The target was small ribosomal subunit protein bS16 from unclassified candidate division Zixibacteria.

Target sequence: MPVTIRLRRMGANKRAFYRFAVADSRMPRDGRFIEFIGHYHPIYQPAQVELKEDKVFGWLKKGAQMSGTVESIFRNIGLLRKWEALKKGEDVSSLTIAKQLPERARKKRRKAKDKTVAEVKPEAEAKT

Starting nanobody binder, numbered sequentially along the chain: EVQLVESGGGLVQPGGSLRLSCAASGFSIYYYLMSWVRQAPGKGLEWVSYIDALTEEINYADSVKGRFTISRDNSKNTLYLQMNSLRAEDTASYYCARSLNVRSPPDVWGQGTLVTVSS

The two are predicted to dock like this:
């Protein structure tokens, strides 16, 4: 049975909140699912990710596919790197995965970071 | 160094029981499919059982179902095979082996432990 790990929207209108769901690939995205294996909170800065890591690897060992968004998240937190090491038979006990996405807001509004530095020591040009 | 070491083999009468152990070092058995494979004298390899903690799968060959139980103790990094109601046909060298999943051939083997079931 082909299965896919997908994001499933949960929660109220004002708060984007998702769970990672394992589902039959043929089912609608919001239809029946096999189980939840984590949470994704994109509203936080940086976005927060919680995974039942062992469940994820179990499904990957069974050949589960990942939606494009799930694959991107798993890559960015280092989960796919750990998976590749495991497939090679390497000791993965020292490999950890992140619980948050890397900050991507370098171009537009890096003011939050600058404001934090400025709060410590405001400067003329740079916020140092 | 990755290593598997079996123990617990010996001579037992038909109807008896034995418990085999397989101690692993250099990796955690929790992440892998762990299996028992046996080779009777003069014969080829016969798969016996496997357990995979991450996929939550346990399976047995038909010839041992109901008599053998595979288990693991993650804190001791050790795989077990409880063999009950032993028969002469169970006489073999028993090996534990590591695989990524059910579709992958084993990439680590132990040295084996001999089980002899004889009057």
């Amino acid at each position: 049975m082909p299965v896919t790990i997908r994001l499933r929207r949960m929660g109220a209108n004002k708060r984007a909140f998702y769970r990672f769901a394992v589902a039959d690939s043929r089912m609608p995205r919001d239809g029946r699912f096999i189980e939840f294996i984590g949470h994704y909170h994109p509203i936080y800065q940086p976005a927060q990710v919680e995974l039942k890591e062992d469940k994820v690897f179990g499904w990957l060992k069974k050949g589960a596919q990942m939606s494009g968004t799930v694959e991107s998240i798993f890559r960015n937190i280092g989960l796919l790197r750990k998976w590749e090491a495991l497939k090679k038979g390497e000791d993965v006990s020292s490999l950890t995965i992140a619980k948050q996405l890397p900050e991507r807001a370098r171009k537009k509004r890096r003011k939050a970071k600058d404001k934090t530095v400025a709060e410590v020591k405001p400067e003329a040009e740079a916020k140092t | 160094e990755v290593q598997l070491v079996e123990s617990g083999g010996g001579l037992v009468q038909p109807g008896g029981s034995l418990r085999l152990s397989c101690a692993a070092s250099g990796f955690s058995i929790y992440y892998y499919l762990m299996s028992w494979v046996r080779q009777a004298p003069g014969k080829g390899l016969e798969w016996v059982s496997y357990i995979d903690a991450l996929t939550e799968e346990i399976n047995y060959a038909d010839s041992v179902k109901g008599r053998f139980t595979i288990s693991r103790d993650n804190s001791k990094n050790t795989l077990y095979l409880q063999m009950n109601s032993l028969r002469a046909e169970d006489t073999a060298s028993y090996y534990c082996a590591r695989s990524l999943n059910v579709r992958s051939p084993p990439d680590v083997w132990g040295q084996g432990t001999l089980v002899t079931v004889s009057s």

All structures and binding effects described here were computed, not measured.

## Mutant 1: R103V

The binder substitution R103V, in CDR3, gave a large predicted loss relative to the starting design. R103 had formed a hydrogen bond to the backbone of target K61, whereas the mutant could not be placed reliably on the target. Valine is short and has no side-chain donor, which may account for the loss. R103 was retained.

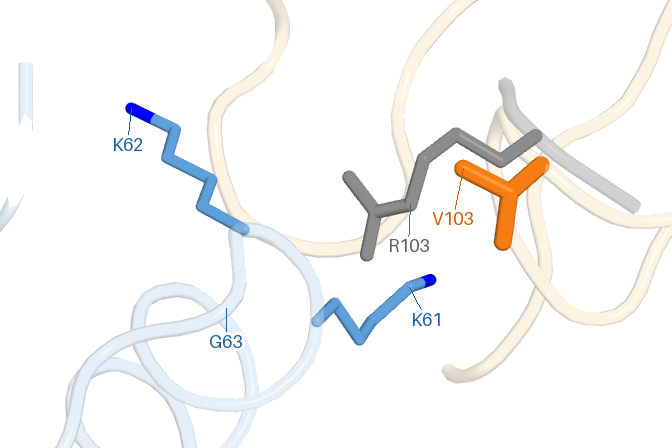
R103V overlaid on the earlier pose near target K61, K62 and G63, with the old side chain gray, the new one orange and target residues blue. Only one of the repeated predictions is pictured each time, with dashes for its possible hydrogen bonds; the discussion ignores those that don't recur across predictions.

## Mutant 2: Y31D

With Y31D in CDR1, computed binding went down sharply from that of the starting design. Binder Y31 had rested against target L86 and V92 and made a backbone hydrogen bond to target K61. No dependable complex was obtained with aspartate, a small, charged residue probably ill suited to covering these nonpolar side chains.

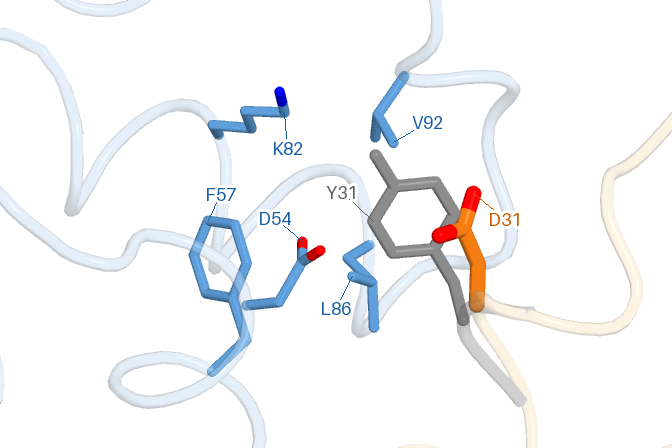
Y31D overlaid on the earlier pose, with target D54, F57, K82, L86 and V92.

## Mutant 3: Y31M

Y31M was predicted to be severely damaging, and the starting design was kept. Methionine could in principle have replaced tyrosine against target L86 and V92, yet the binding mode became uncertain. Hydrophobicity alone therefore seemed insufficient, and the broad, rigid ring may have mattered.

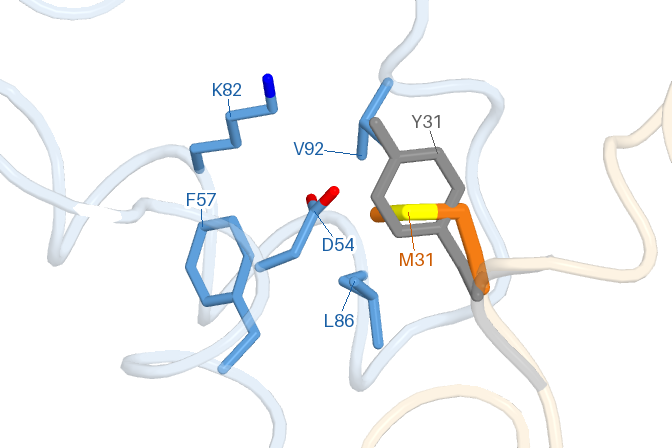
Y31M overlaid on the earlier pose, with target D54, F57, K82, L86 and V92.

## Mutant 4: R98Y

The predicted effect of R98Y, in CDR3, was strongly negative relative to the starting design. Binder R98 had lain against G89 in a target loop, and the tyrosine mutant had no well-defined placement. So modest a contact did not explain so large a change, although arginine may have helped to shape CDR3. The substitution was discarded.

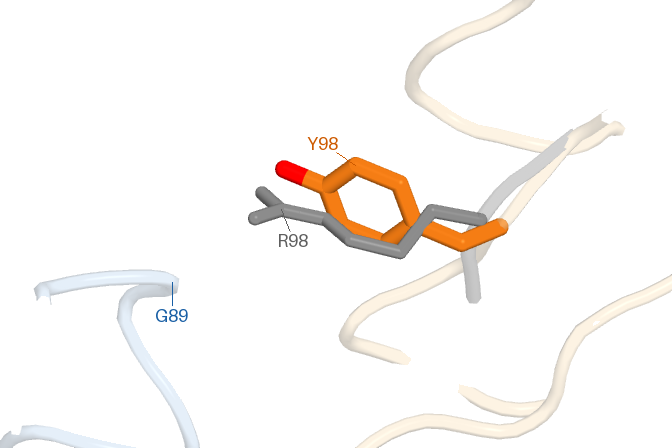
R98Y overlaid on the earlier pose beside target G89.

## Mutant 5: L100F

L100F, in CDR3, produced a predicted gain over the starting design and became the best design so far. Binder L100 had contacted target L86 and K87 and made a backbone hydrogen bond to target K61. Phenylalanine preserved these interactions and also packed against target K61 and W83, while binder Y32 gained packing with target L86. The larger nonpolar ring probably filled this helical site more completely, meeting both the hydrophobic residues and the aliphatic stems of the lysines.

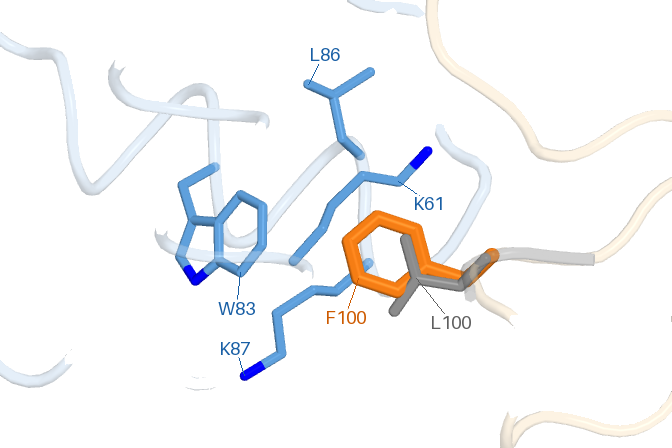
L100F among target K61, W83, L86 and K87.

## Mutant 6: F100Y

Computed binding went down steeply when F100Y was introduced into the best design so far. Phenylalanine had fitted among target K61, W83, L86 and K87, but no reliable arrangement was found with tyrosine. The residues differ only by a hydroxyl, suggesting that the site lacked either room or a partner for a polar tip. F100 was retained.

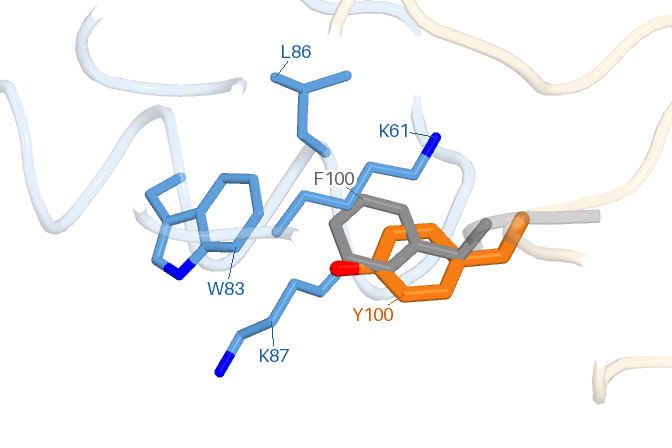
F100Y with target K61, W83, L86 and K87.

## Mutant 7: L54H

L54H, in CDR2, brought a large predicted loss against the best design so far and was dropped. Binder L54 had packed against D54 and K61 on a target helix, whereas histidine left the docking uncertain. A flat, polar ring may have matched this surface less well than a compact aliphatic side chain.

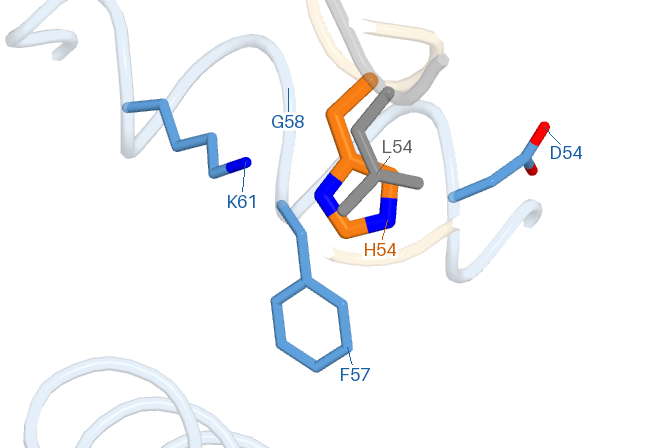
L54H with target D54, F57, G58 and K61.

## Mutant 8: Y30H

Y30H, in CDR1, was predicted to be advantageous, making Y30H/L100F the best design so far. Like the tyrosine it replaced, binder H30 hydrogen-bonded to target D54 and packed against it, so the contacts did not explain the gain. Histidine may have offered better geometry or, if protonated, a favorable charge beside the carboxylate.

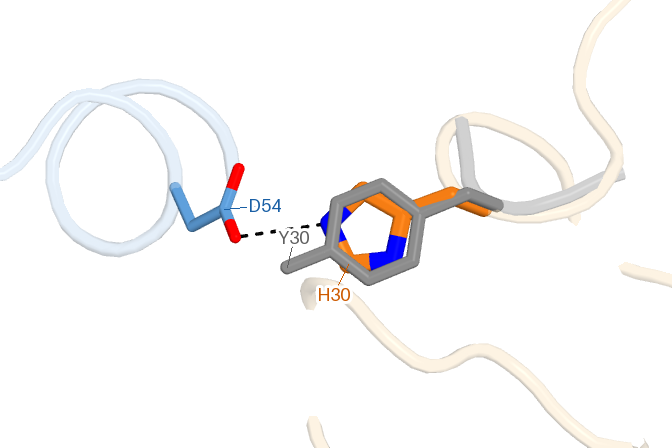
Y30H beside target D54.

## Mutant 9: F100E

For F100E, the predicted effect relative to the best design so far was strongly negative, and F100 stayed. The packing of phenylalanine against target K61, W83, L86 and K87 gave way to a complex that could not be modelled with confidence. Although the lysines might seem to invite an acid, this result and F100Y both suggested that the site favored a wholly nonpolar side chain.

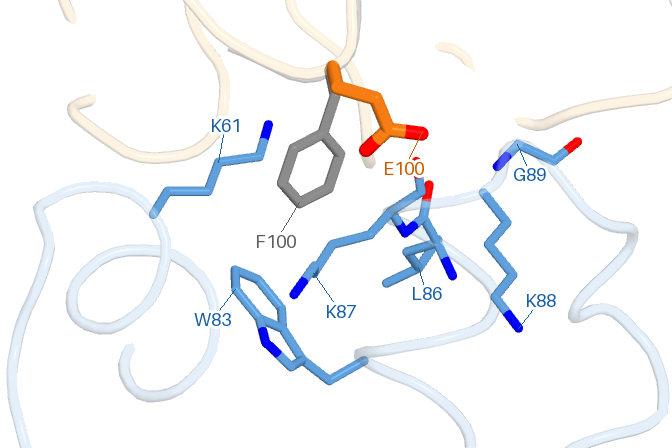
F100E overlaid on the earlier pose, with target K61, W83, L86, K87, K88 and G89.

## Mutant 10: S104W

S104W, in CDR3, was predicted to be tolerated, with essentially no change from the best design so far. Binder S104 had made no persistent contact with the target, while tryptophan reached target K87. Leaning on a flexible lysine at the edge of the interface may have contributed little. The substitution was not carried forward.

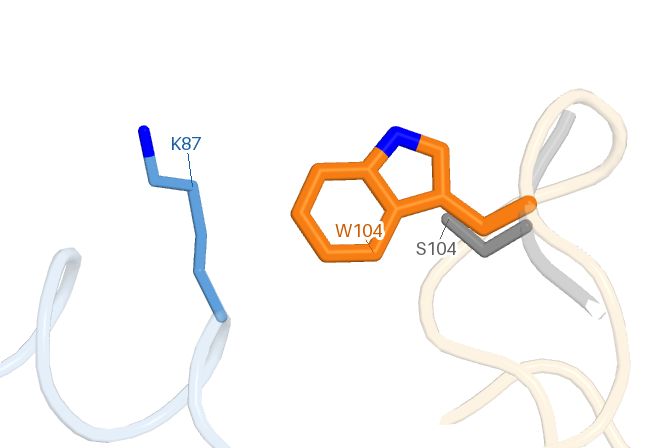
S104W beside target K87.

## Mutant 11: R98H

Computed binding fell far below that of the best design so far with R98H, which was discarded. In that design binder R98 only grazed target G89, and histidine made no lasting target contact. This small difference did not explain the outcome. Together with R98Y, it hinted that arginine's length or charge served an indirect role.

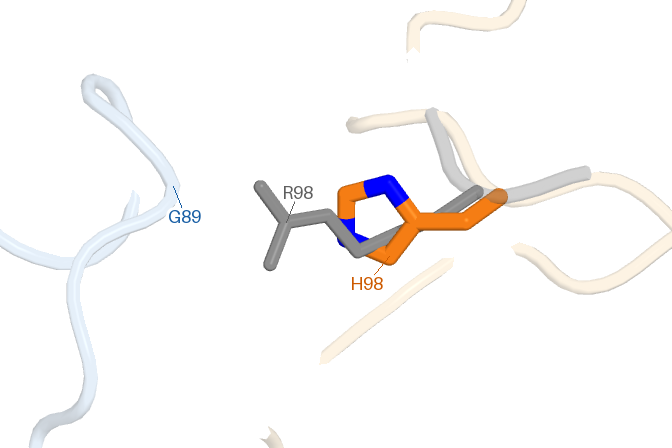
R98H near target G89.

## Mutant 12: Y32L

Y32L, in CDR1, was predicted to be damaging relative to the best design so far. Binder Y32 had hydrogen-bonded to the backbone of target L86 and packed against target L86 and G89, whereas leucine only brushed target K61 and L86. Binder R98 gained a hydrogen bond to the target G89 backbone, but binder Y31 lost one that it had by then formed with target K82. Tyrosine's reach and hydroxyl probably both helped to secure this end of the target helix, and Y32 was retained.

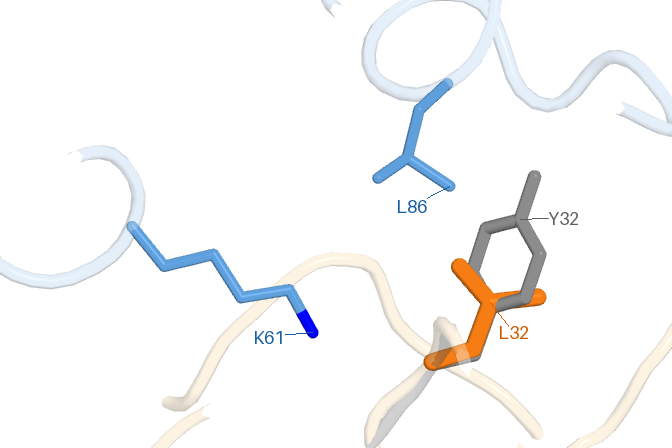
Y32L near target K61 and L86, with the earlier binder overlaid on the new pose.

## Mutant 13: L54F

A large predicted loss followed L54F, leaving the best design so far unchanged. Phenylalanine kept leucine's contacts with target D54 and K61 and extended to target F57 and G58. However, binder D52 lost its salt bridge to target K61, and binder T55 lost its packing against target K61 and K62. The bulkier ring apparently gained contact at the expense of its CDR2 neighbors.

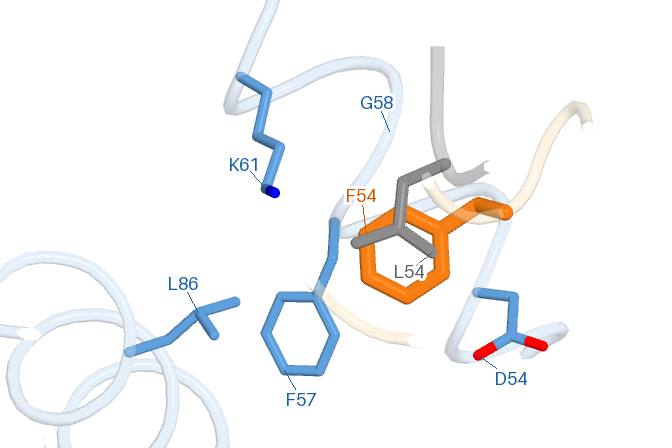
L54F with target D54, F57, G58, K61 and L86.

## Mutant 14: Y31V

Y31V sent computed binding far down from the best design so far and was not kept. Binder Y31 had packed against target K82, L86 and V92, with a hydrogen bond to K82 and a backbone hydrogen bond to target K61. The valine mutant had no trustworthy placement, plausibly because its short side chain could neither span this patch nor supply a polar tip.

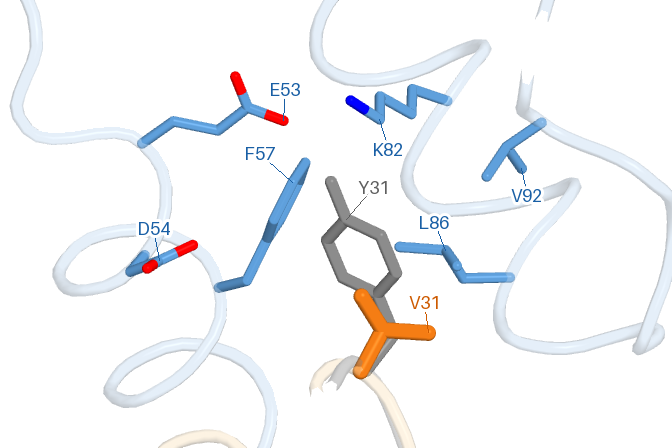
Y31V overlaid on the earlier pose, with target E53, D54, F57, K82, L86 and V92.

## Mutant 15: Y31E

Y31E was predicted to be highly damaging compared with the best design so far. Glutamate might have paired with target K82, but it lacked the ring that had covered target L86 and V92, and the binding mode was unresolved. Acidic, flexible nonpolar and small branched replacements had all fared poorly, consistent with a preference for tyrosine's shape and hydroxyl. Y31 remained.

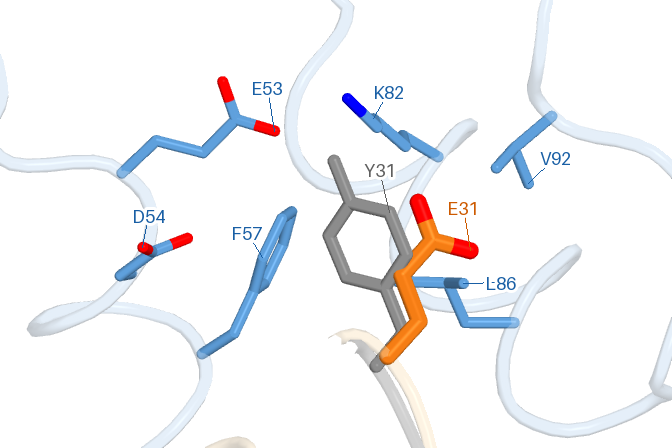
Y31E overlaid on the earlier pose, with target E53, D54, F57, K82, L86 and V92.

## Mutant 16: N101L

Computed binding went up with N101L, in CDR3, and Y30H/L100F/N101L became the best design so far. Binder N101 had hydrogen-bonded to the backbone of target K61 in the starting design, but by this stage it scarcely met that residue. Leucine packed against target K61, probably exchanging an underused polar group for nonpolar contact with the lysine.

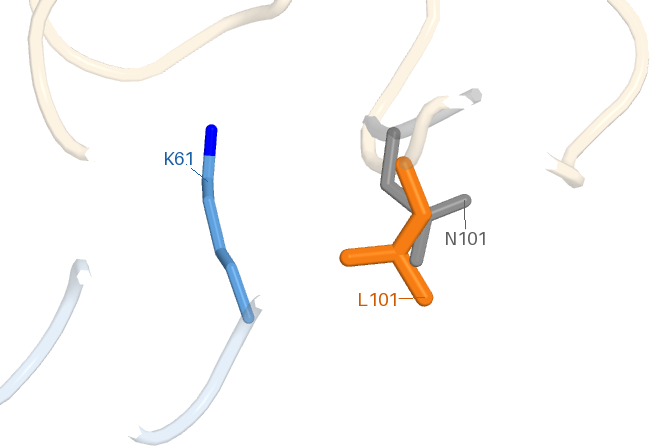
N101L beside target K61.

## Mutant 17: L54E

The predicted effect of L54E was negative relative to the best design so far. In place of leucine's packing against target D54 and K61, glutamate formed a salt bridge with K61 and contacted target F57, while binder T55 gained contact with target G58. However, the new carboxylate lay close to the like charge of target D54, and binder F100 lost its backbone hydrogen bond to target K61. These costs probably outweighed the salt bridge, and L54 was retained.

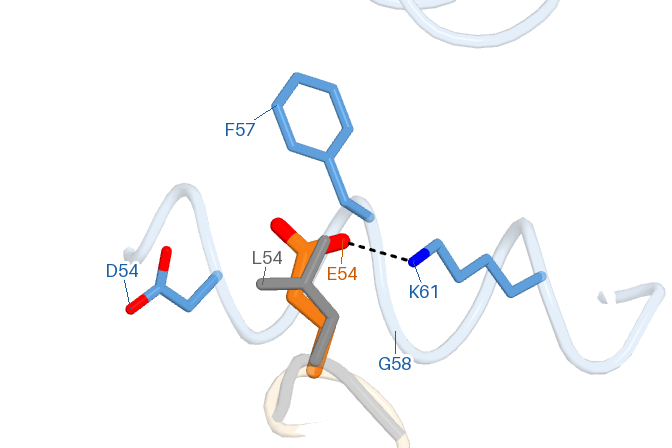
L54E with target D54, F57, G58 and K61.

## Final design and target preferences

The best design overall was Y30H/L100F/N101L, which had a confidently modelled interface and a large predicted gain over the starting design.

Final binder sequence: EVQLVESGGGLVQPGGSLRLSCAASGFSIHYYLMSWVRQAPGKGLEWVSYIDALTEEINYADSVKGRFTISRDNSKNTLYLQMNSLRAEDTASYYCARSFLVRSPPDVWGQGTLVTVSS

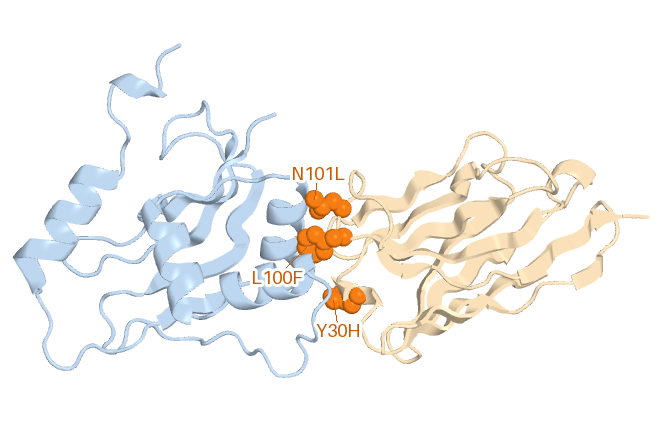
The final complex, with the target pale blue, the binder pale orange and side chains that differ from the start shown as orange spheres.

The predictions favored a binder that surrounded target K61, using a salt bridge from binder D52, backbone hydrogen bonds from binder Y31 and F100, and packing from binder L54, T55, F100 and L101. A nonpolar ring was preferred at binder position 100, against target W83, L86 and K87, with leucine at position 101. Tyrosine was favored at binder position 31, covering target F57, L86 and V92 and hydrogen-bonding to target K82, and at position 32, bonding to the target L86 backbone. Beside target D54, the preferred binder residues were histidine at position 30 and leucine at position 54. Binder E56 supplied a salt bridge to target K55, although it was never varied.

The predictions disfavored polar or charged groups at binder position 100, rings or an acid at position 54, and the nonaromatic replacements tried at positions 31 and 32. They also favored keeping binder R98 and R103, even though neither made a steady target contact in the final model. Although the site was rich in lysines, none of the acidic substitutions improved computed binding, and added contact brought no predicted benefit when it was peripheral or disrupted neighboring interactions.